# A helical minibinder on an invasion associated locus B family protein

The surface covered by the binder was made mostly of β-strands, with small hydrophobic side chains lying among charged and polar ones. It belonged to an invasion associated locus B family protein from Rhodoligotrophos, and the 63-residue minibinder met it with two helices. All structures and binding outcomes here were computed, not measured.

Target sequence: MVSISGFRSRLARTGMNGLGIVTAAAAVVLYAAQPAPVLAQAAQQPAQGGATKVEKAFDGWLVTCVENAKAKRCSMRQTRVVPKSKQVLFAWSIVSGADKKLVNVLTTPTGVSLADGIRLSLGQSQPVQIAYSVCGPRSCQATMPLDSALLDRMNGSPKIAVNFVLANKRLVQTELDLKGFSNAYNYLSEQIN

Starting binder: SKSREERINEKLEEIEKLDKDFKNGKGPGGEDLSGMSDEEKAKYAMPLALLYQQFMDFVDDDQ

Predicted structure:
């Protein structure tokens, strides 16, 4: 039933689902009973036309877009892994957020010092410290907007140094390679219009 | 594939609705954003960006 939209059921003044609930049949969609008449065009467009995923790489940056007949959502990402275990050490994503604004989402493992945050150094600029926004069972994340000043620095720098601290106080020092960033960003911008 | 593809479609459309609501001054929790400065609105855009990234992670998790 309403499983997928479980995130804000407060709209659920409802308690409910839609679809099946929807057409003529209040909650009817039971078995034998009768199916409500199926007249919605979108409902008639069976999931066969489902979403398609397109990926395009620009050096170390991967742009991914997902699209169906009604919507399109894109992001770009670079991931660093621990060489032997292949576990994700750090990822930098740029997602198309609300109102076409781009947002950086930085991802670390769990077990990090929240108080120390993530420290970033780009080219000649002073380092920036960012606080974590949330930790889930597999990772912690921080967000910041991609404004024009940051974009200019990323376009003009060969790399970003990224530092964060583990809960046992060990410093993790890693970096992202900005080769291909401008091309990935331009492609992403064209996709989100 | 059938159910995963349908789930991807549903989530993509849910995200599009949240984005449309935000453009119309409605925050993800139903907040009224009208009258807020761009800086204040940005605070509501960050949680949405996390949801959008979680969706992209779900798409990449090819099960």
């Amino acid at each position: 039933m309403v499983s997928i939209s479980g995130f804000r059921s407060r709209l659920a003044r409802t308690g409910m689902n839609g679809l099946g609930i929807v057409t003529a049949a209040a909650a009817v969609v039971l078995y034998a009973a009768q199916p409500a008449p199926v007249l919605a065009q979108a409902a008639q467009q069976p999931a066969q036309g489902g979403a398609t995923k397109v990926e395009k790489a620009f050096d170390g940056w991967l742009v991914t877009c997902v699209e169906n007949a009604k919507a399109k959502r894109c992001s770009m990402r670079q991931t660093r892994v621990v060489p032997k275990s292949k576990q994700v050490l750090f990822a930098w994503s740029i997602v198309s957020g609300a109102d076409k604004k781009l947002v950086n989402v930085l991802t670390t493992p769990t077990g990090v010092s929240l108080a120390d945050g993530i420290r970033l150094s780009l080219g000649q600029s002073q380092p920036v410290q960012i606080a974590y926004s949330v930790c889930g069972p597999r990772s912690c994340q921080a967000t910041m907007p991609l404004d024009s000043a940051l974009l200019d620095r990323m376009n003009g720098s060969p790399k970003i140094a990224v530092n964060f601290v583990l809960a046992n106080k060990r410093l993790v020092q890693t970096e992202l390679d900005l080769k291909g960033f401008s091309n990935a960003y331009n492609y992403l911008s064209e996709q989100i219009n | 594939s059938k159910s995963r593809e349908e789930r991807i479609n549903e989530k993509l459309e849910e995200i599009e609705k949240l984005d449309k609501d935000f453009k119309n001054g409605k925050g993800p929790g139903g907040e009224d954003l009208s009258g807020m400065s761009d800086e204040e609105k940005a605070k509501y855009a960050m949680p949405l960006a996390l949801l959008y990234q979680q969706f992209m992670d779900f798409v990449d998790d090819d099960q």

Each candidate was compared with the parent sequence, the best design up to that point. Mutations always refer to the binder.

## The end of helix 2 and the Arg73 salt bridge

The interface of the first candidate, p.Leu18Gly/p.Asp60Glu, was predicted to be worse than that of the parent sequence. Asp60 had sat near the like charge of target Glu55, whereas the longer Glu60 reached target Thr64 with a hydrogen bond and Arg77 with a salt bridge. Position 18 made no steady contact in either form. Glycine may have destabilized helix 1 enough to outweigh these gains, but neither mutation was tested alone.

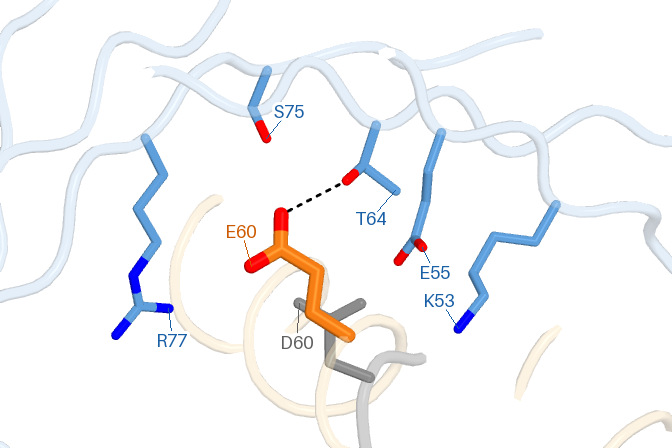
p.Asp60Glu near target Glu55, Thr64 and Arg77, with the old side chain gray, the new one orange and target residues blue. Here and below, any dashes link polar atoms that lie close in one sampled model; a bond that most other predictions lack is treated as absent in the text.

For p.Glu6Asp/p.Val59Ala, the computed effect on binding was negligible. Position 6 had no stable contact before or after. Val59, in helix 2, had rested against target Lys53 and Val66, and the smaller alanine retained only Val66.

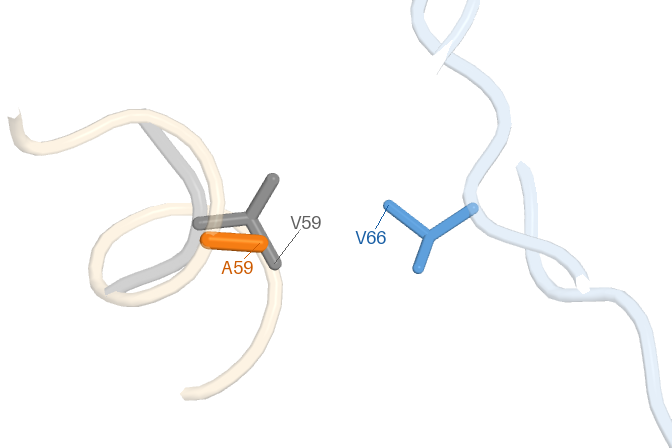
p.Val59Ala beside target Val66, with the old binder laid onto the new pose.

Carrying p.Glu14Asp/p.Val59Ala, the modelled complex appeared about as stable as that of the parent sequence. Position 14 likewise made no lasting contact. Ala59 this time lost both packing contacts but formed a backbone hydrogen bond to target Lys53.

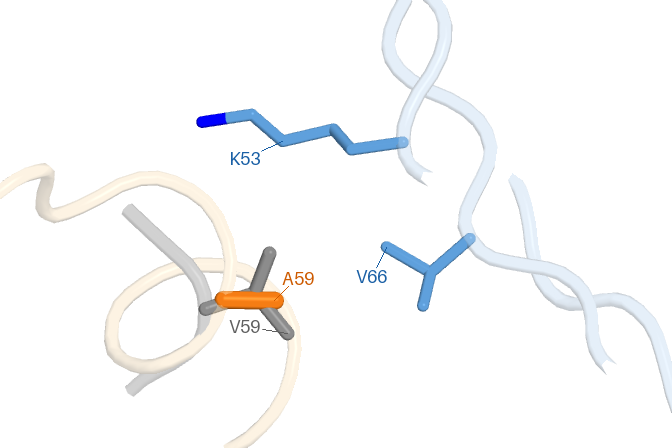
p.Val59Ala with target Lys53 and Val66.

Introducing p.Glu16Ser left the predicted affinity essentially unchanged. Glu16, in helix 1, had formed a salt bridge with target Arg73, while serine only grazed target Lys70 and Ala71. The ion pair seemed dispensable, perhaps because charges at a surface are already well solvated.

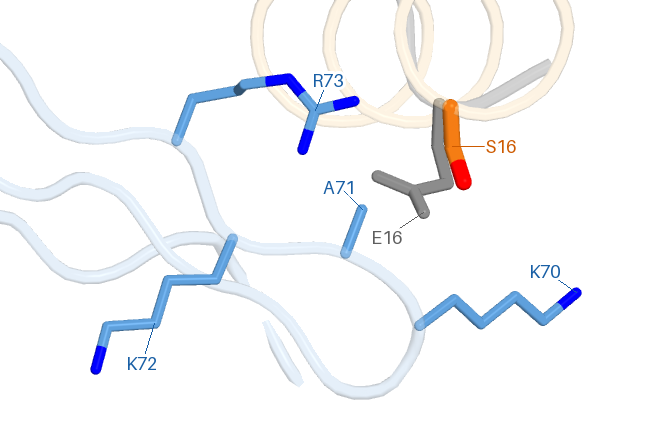
p.Glu16Ser near target Lys70, Ala71 and Arg73.

## Around target Val103, Ala98 and Asn68

With p.Ala49Val, affinity was expected to hold steady. Both side chains at this helix 2 position lay against target Val103. Binder Leu50 gained target Val134, and binder residues 59 and 60 gained hydrogen bonds, but binder Met46 lost Val103. The added bulk apparently rearranged contacts without net benefit.

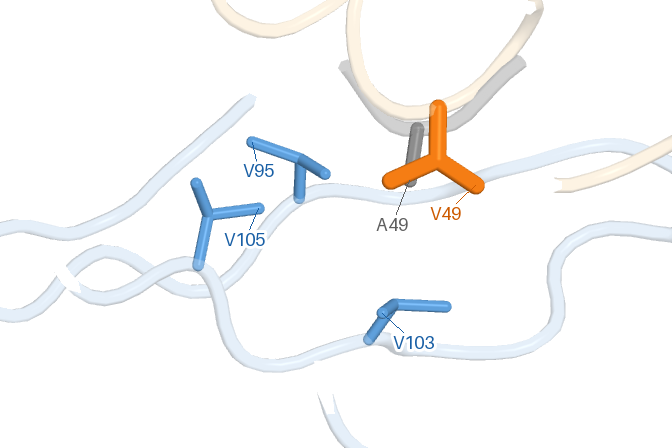
p.Ala49Val with target Val95, Val103 and Val105.

The candidate p.Phe22Ala gave a poorer predicted interface than the parent sequence. The Phe22 ring, in helix 1, had covered target Ala98 and Asp99, whereas alanine scarcely reached Ala98. New packing by binder Leu50 and Tyr52 did not compensate, suggesting that a large side chain was useful here.

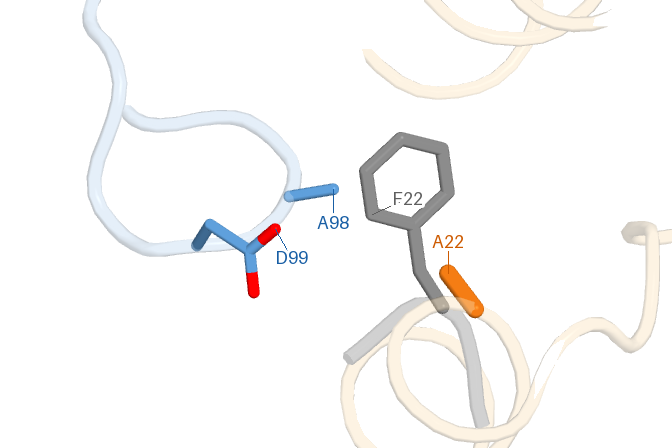
p.Phe22Ala beside target Ala98 and Asp99.

The computed effect of p.Leu12Val on binding was unfavorable. Leu12 had nestled among target Val66, Glu67, Asn68, Ala71 and Arg73, and with valine the binder could not be placed reliably. Shorter and branched at the β-carbon, valine probably filled this site poorly and suited helix 1 less well.

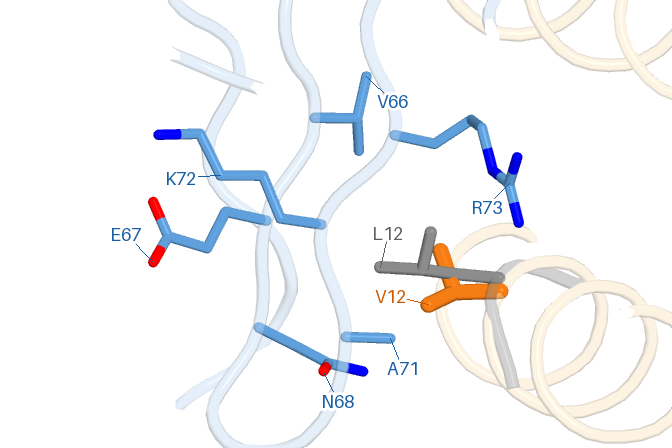
p.Leu12Val, laid onto the earlier pose, among target Val66, Asn68, Ala71 and Arg73.

With p.Asp19Asn/p.Ala49Asp, the complex appeared as stable as that of the parent sequence in the prediction. Position 19 only brushed the target in either form. Asp49 stayed against target Val103 and hydrogen-bonded to the backbone of target Ala98, which may have offset the cost of a charge beside a hydrophobic residue. As with valine at this position, binder Met46 lost Val103 and Leu50 gained Val134.

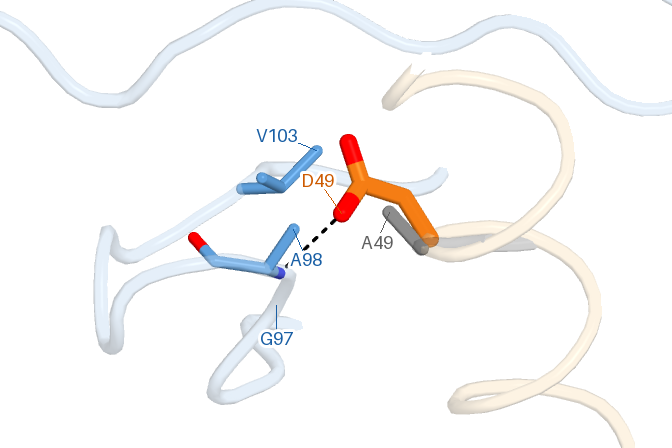
p.Ala49Asp with target Gly97, Ala98 and Val103, the old binder laid onto the new pose.

Introducing p.Glu10Gln/p.Phe22Tyr preserved the predicted affinity. Neither residue at position 10 engaged the target steadily. Tyr22 gave up target Asp99 but still covered Ala98. Taken with the alanine result, this suggested that a ring against Ala98 mattered more than the contact with Asp99.

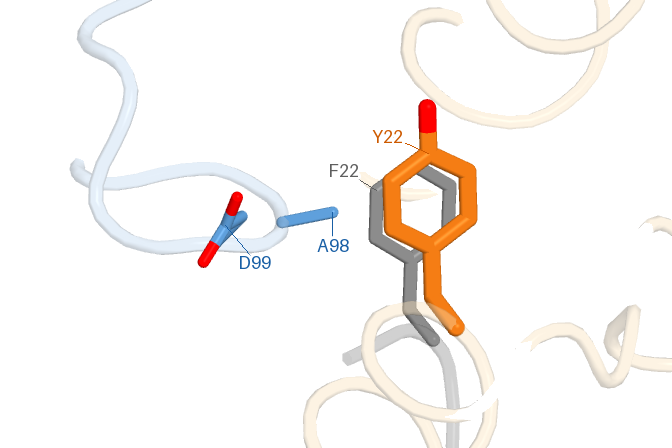
p.Phe22Tyr beside target Ala98 and Asp99.

For a binder carrying p.Glu13Leu, no real change in affinity was expected. Leucine leaned on target Lys70 as glutamate had, and binder Asp19 settled against target Arg73. This helix 1 position seemed indifferent to the exchange of charge for hydrophobicity.

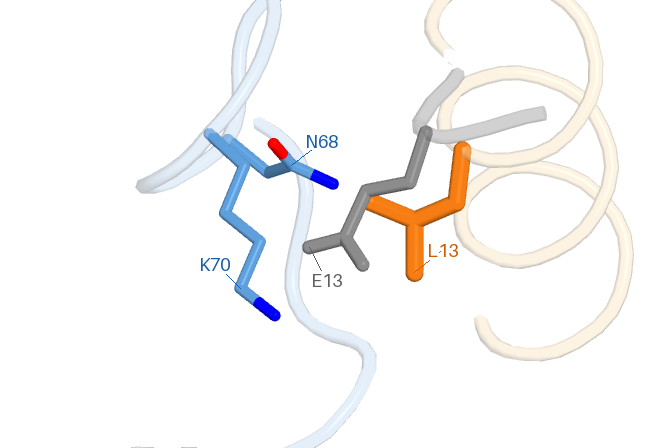
p.Glu13Leu near target Asn68 and Lys70.

The predicted interface of p.Glu13Asp was also about equal to that of the parent sequence. The shorter aspartate left target Lys70 and only skimmed Asn68, while binder Val59 gained a backbone hydrogen bond to target Lys53. The Lys70 contact therefore seemed to contribute little, and the starting design remained the parent sequence.

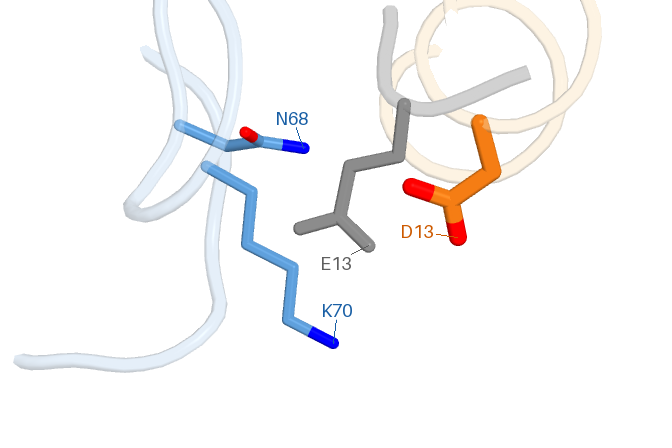
p.Glu13Asp near target Asn68 and Lys70.

## Helix 2 over the central strands

The candidate p.Glu10Tyr/p.Gln53Ile had an unfavorable computed effect on binding. Tyr10 found no steady partner, and Ile53 lay on target Val95 and Val105 just as glutamine had. Binder Leu48 and Tyr52 even gained packing, so the contacts did not explain the decline. Losing a polar group at position 53 may have mattered, but the two mutations were not separated.

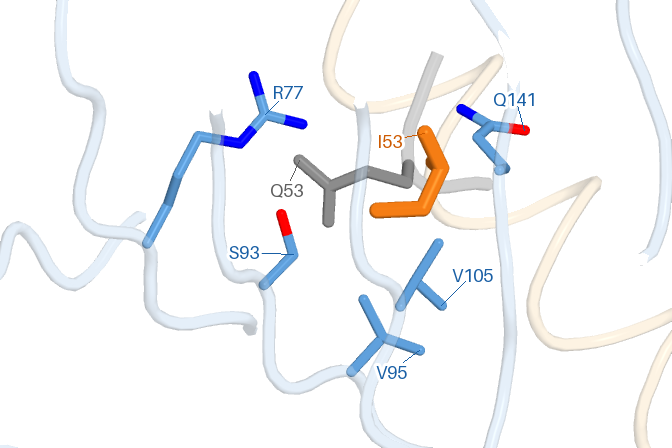
p.Gln53Ile among target Ser93, Val95 and Val105.

Carrying p.Met56Phe, the modelled complex appeared far more stable than that of the parent sequence, which this candidate replaced. Methionine had lain across target Thr64, Arg73 and Ser75; phenylalanine kept all three and added Cys74. A broad, rigid ring plausibly covered the strands better than a flexible chain. The binder also shifted elsewhere: Tyr52 gained target Val95 and Leu12 lost target Ala71, while Asn9 packing and a Glu5 backbone hydrogen bond engaged target Ala51.

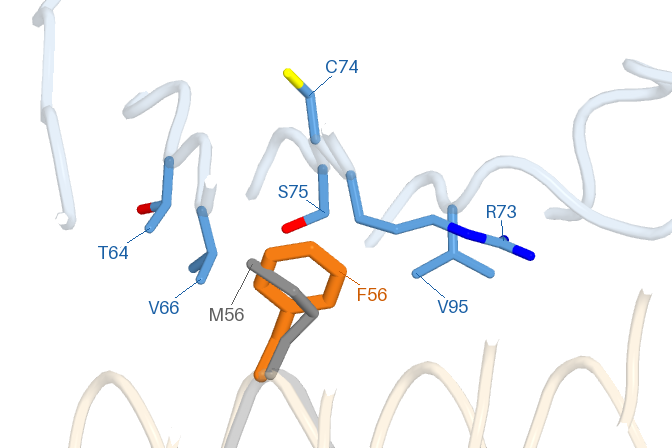
p.Met56Phe with target Thr64, Arg73, Cys74 and Ser75.

Introducing p.Val59Ala into this new parent sequence lowered the predicted affinity. Alanine kept the backbone hydrogen bond to target Lys53 but lost the packing on Lys53 and Val66. The same mutation had been tolerated twice in paired candidates with Met56, so its cost may have depended on the fit established by Phe56, one helical turn away.

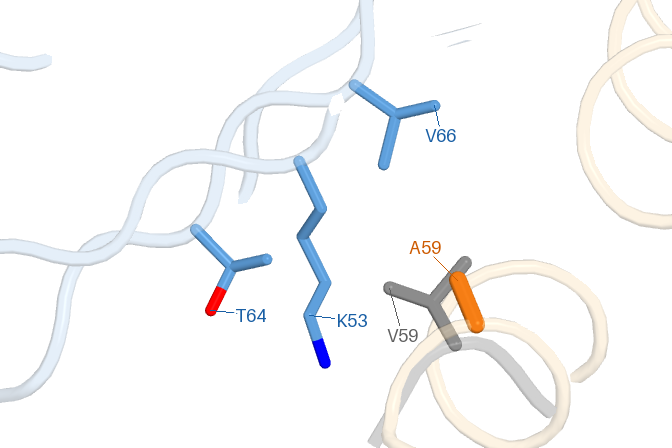
p.Val59Ala with target Lys53, Thr64 and Val66.

## The flanks of the interface

With p.Ile8Trp/p.Ala45Glu, affinity was expected to rise, and this candidate became the parent sequence. Ile8, in helix 1, had hardly reached target Ala51 and Val66, whereas the larger tryptophan spread over Ala51, Thr52 and Lys53. In helix 2, Ala45 had lacked a steady partner, but Glu45 lay against target Lys101 and formed a salt bridge with it. Binder Glu5 also gained packing on target Ala51. Either the added surface or the charge pairing could have helped, since neither mutation was examined alone.

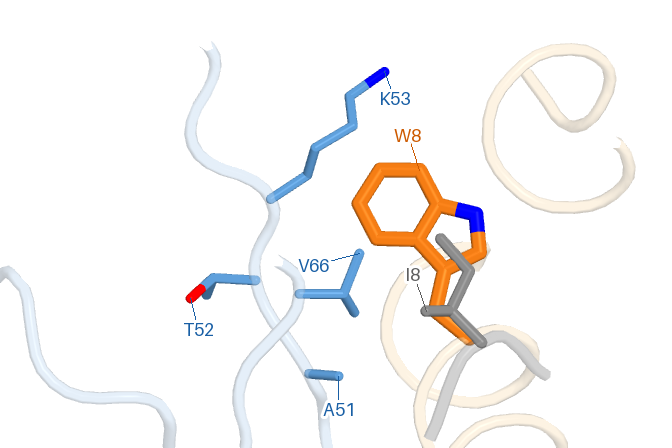
p.Ile8Trp with target Ala51, Thr52, Lys53 and Val66.

The interface of p.Met46Pro/p.Val59Glu was predicted to be far worse than that of the parent sequence, and no reliable binding arrangement emerged. Met46 had contacted target Val103, Thr143, Met144 and Pro145, and Val59 had contacted target Lys53 and Val66. Proline, lacking an amide hydrogen, may have distorted helix 2, while glutamate would have brought a charge against Val66. Either or both could have been responsible.

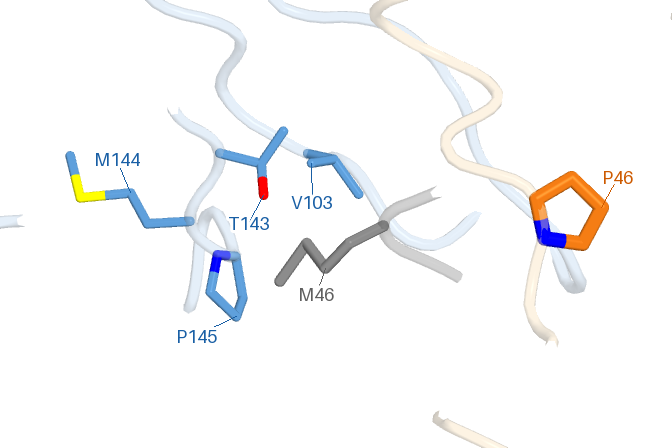
p.Met46Pro, laid onto the earlier pose, near target Val103, Thr143, Met144 and Pro145.

## The interface as a whole

The best design carried p.Ile8Trp/p.Ala45Glu/p.Met56Phe. Its interface was modelled with confidence, and its predicted binding was far better than that of the starting design.

Final binder: SKSREERWNEKLEEIEKLDKDFKNGKGPGGEDLSGMSDEEKAKYEMPLALLYQQFFDFVDDDQ

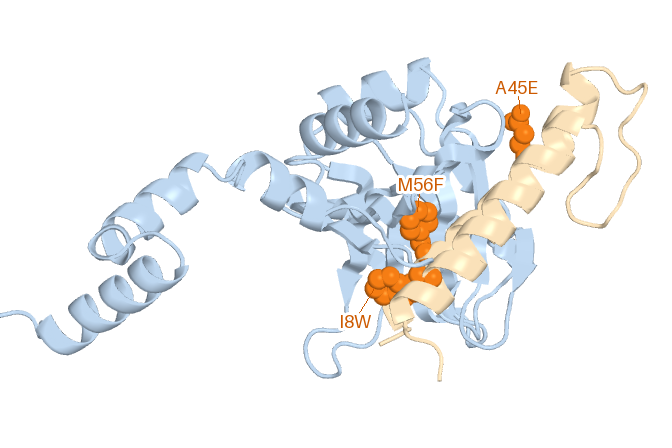
The final complex, with the target pale blue, the binder pale orange and side chains that differ from the start as orange spheres.

The predictions favored, above all, phenylalanine at binder position 56, over target Thr64 and Arg73 to Ser75, with Val59 beside it on target Lys53 and Val66. Along helix 1 they favored leucine at position 12, against target Val66 to Asn68 and Arg73, and an aromatic ring at position 22, against target Ala98. Tryptophan at position 8 and glutamate at position 45, facing target Ala51 to Lys53 and Lys101 respectively, were favored as a pair. Met46 and Gln53, the latter finally hydrogen-bonded to target Ser93, seemed worth retaining, although each was changed only alongside another residue.

Binder positions 13, 16 and 49 tolerated the replacements tried, and a salt bridge alone was no guide to the predicted outcome. The predictions argued against shrinking the side chains at positions 12 and 22, or at 59 once Phe56 was present. Less directly, they cautioned against glycine or proline within the helices and against placing a charge on target Val66.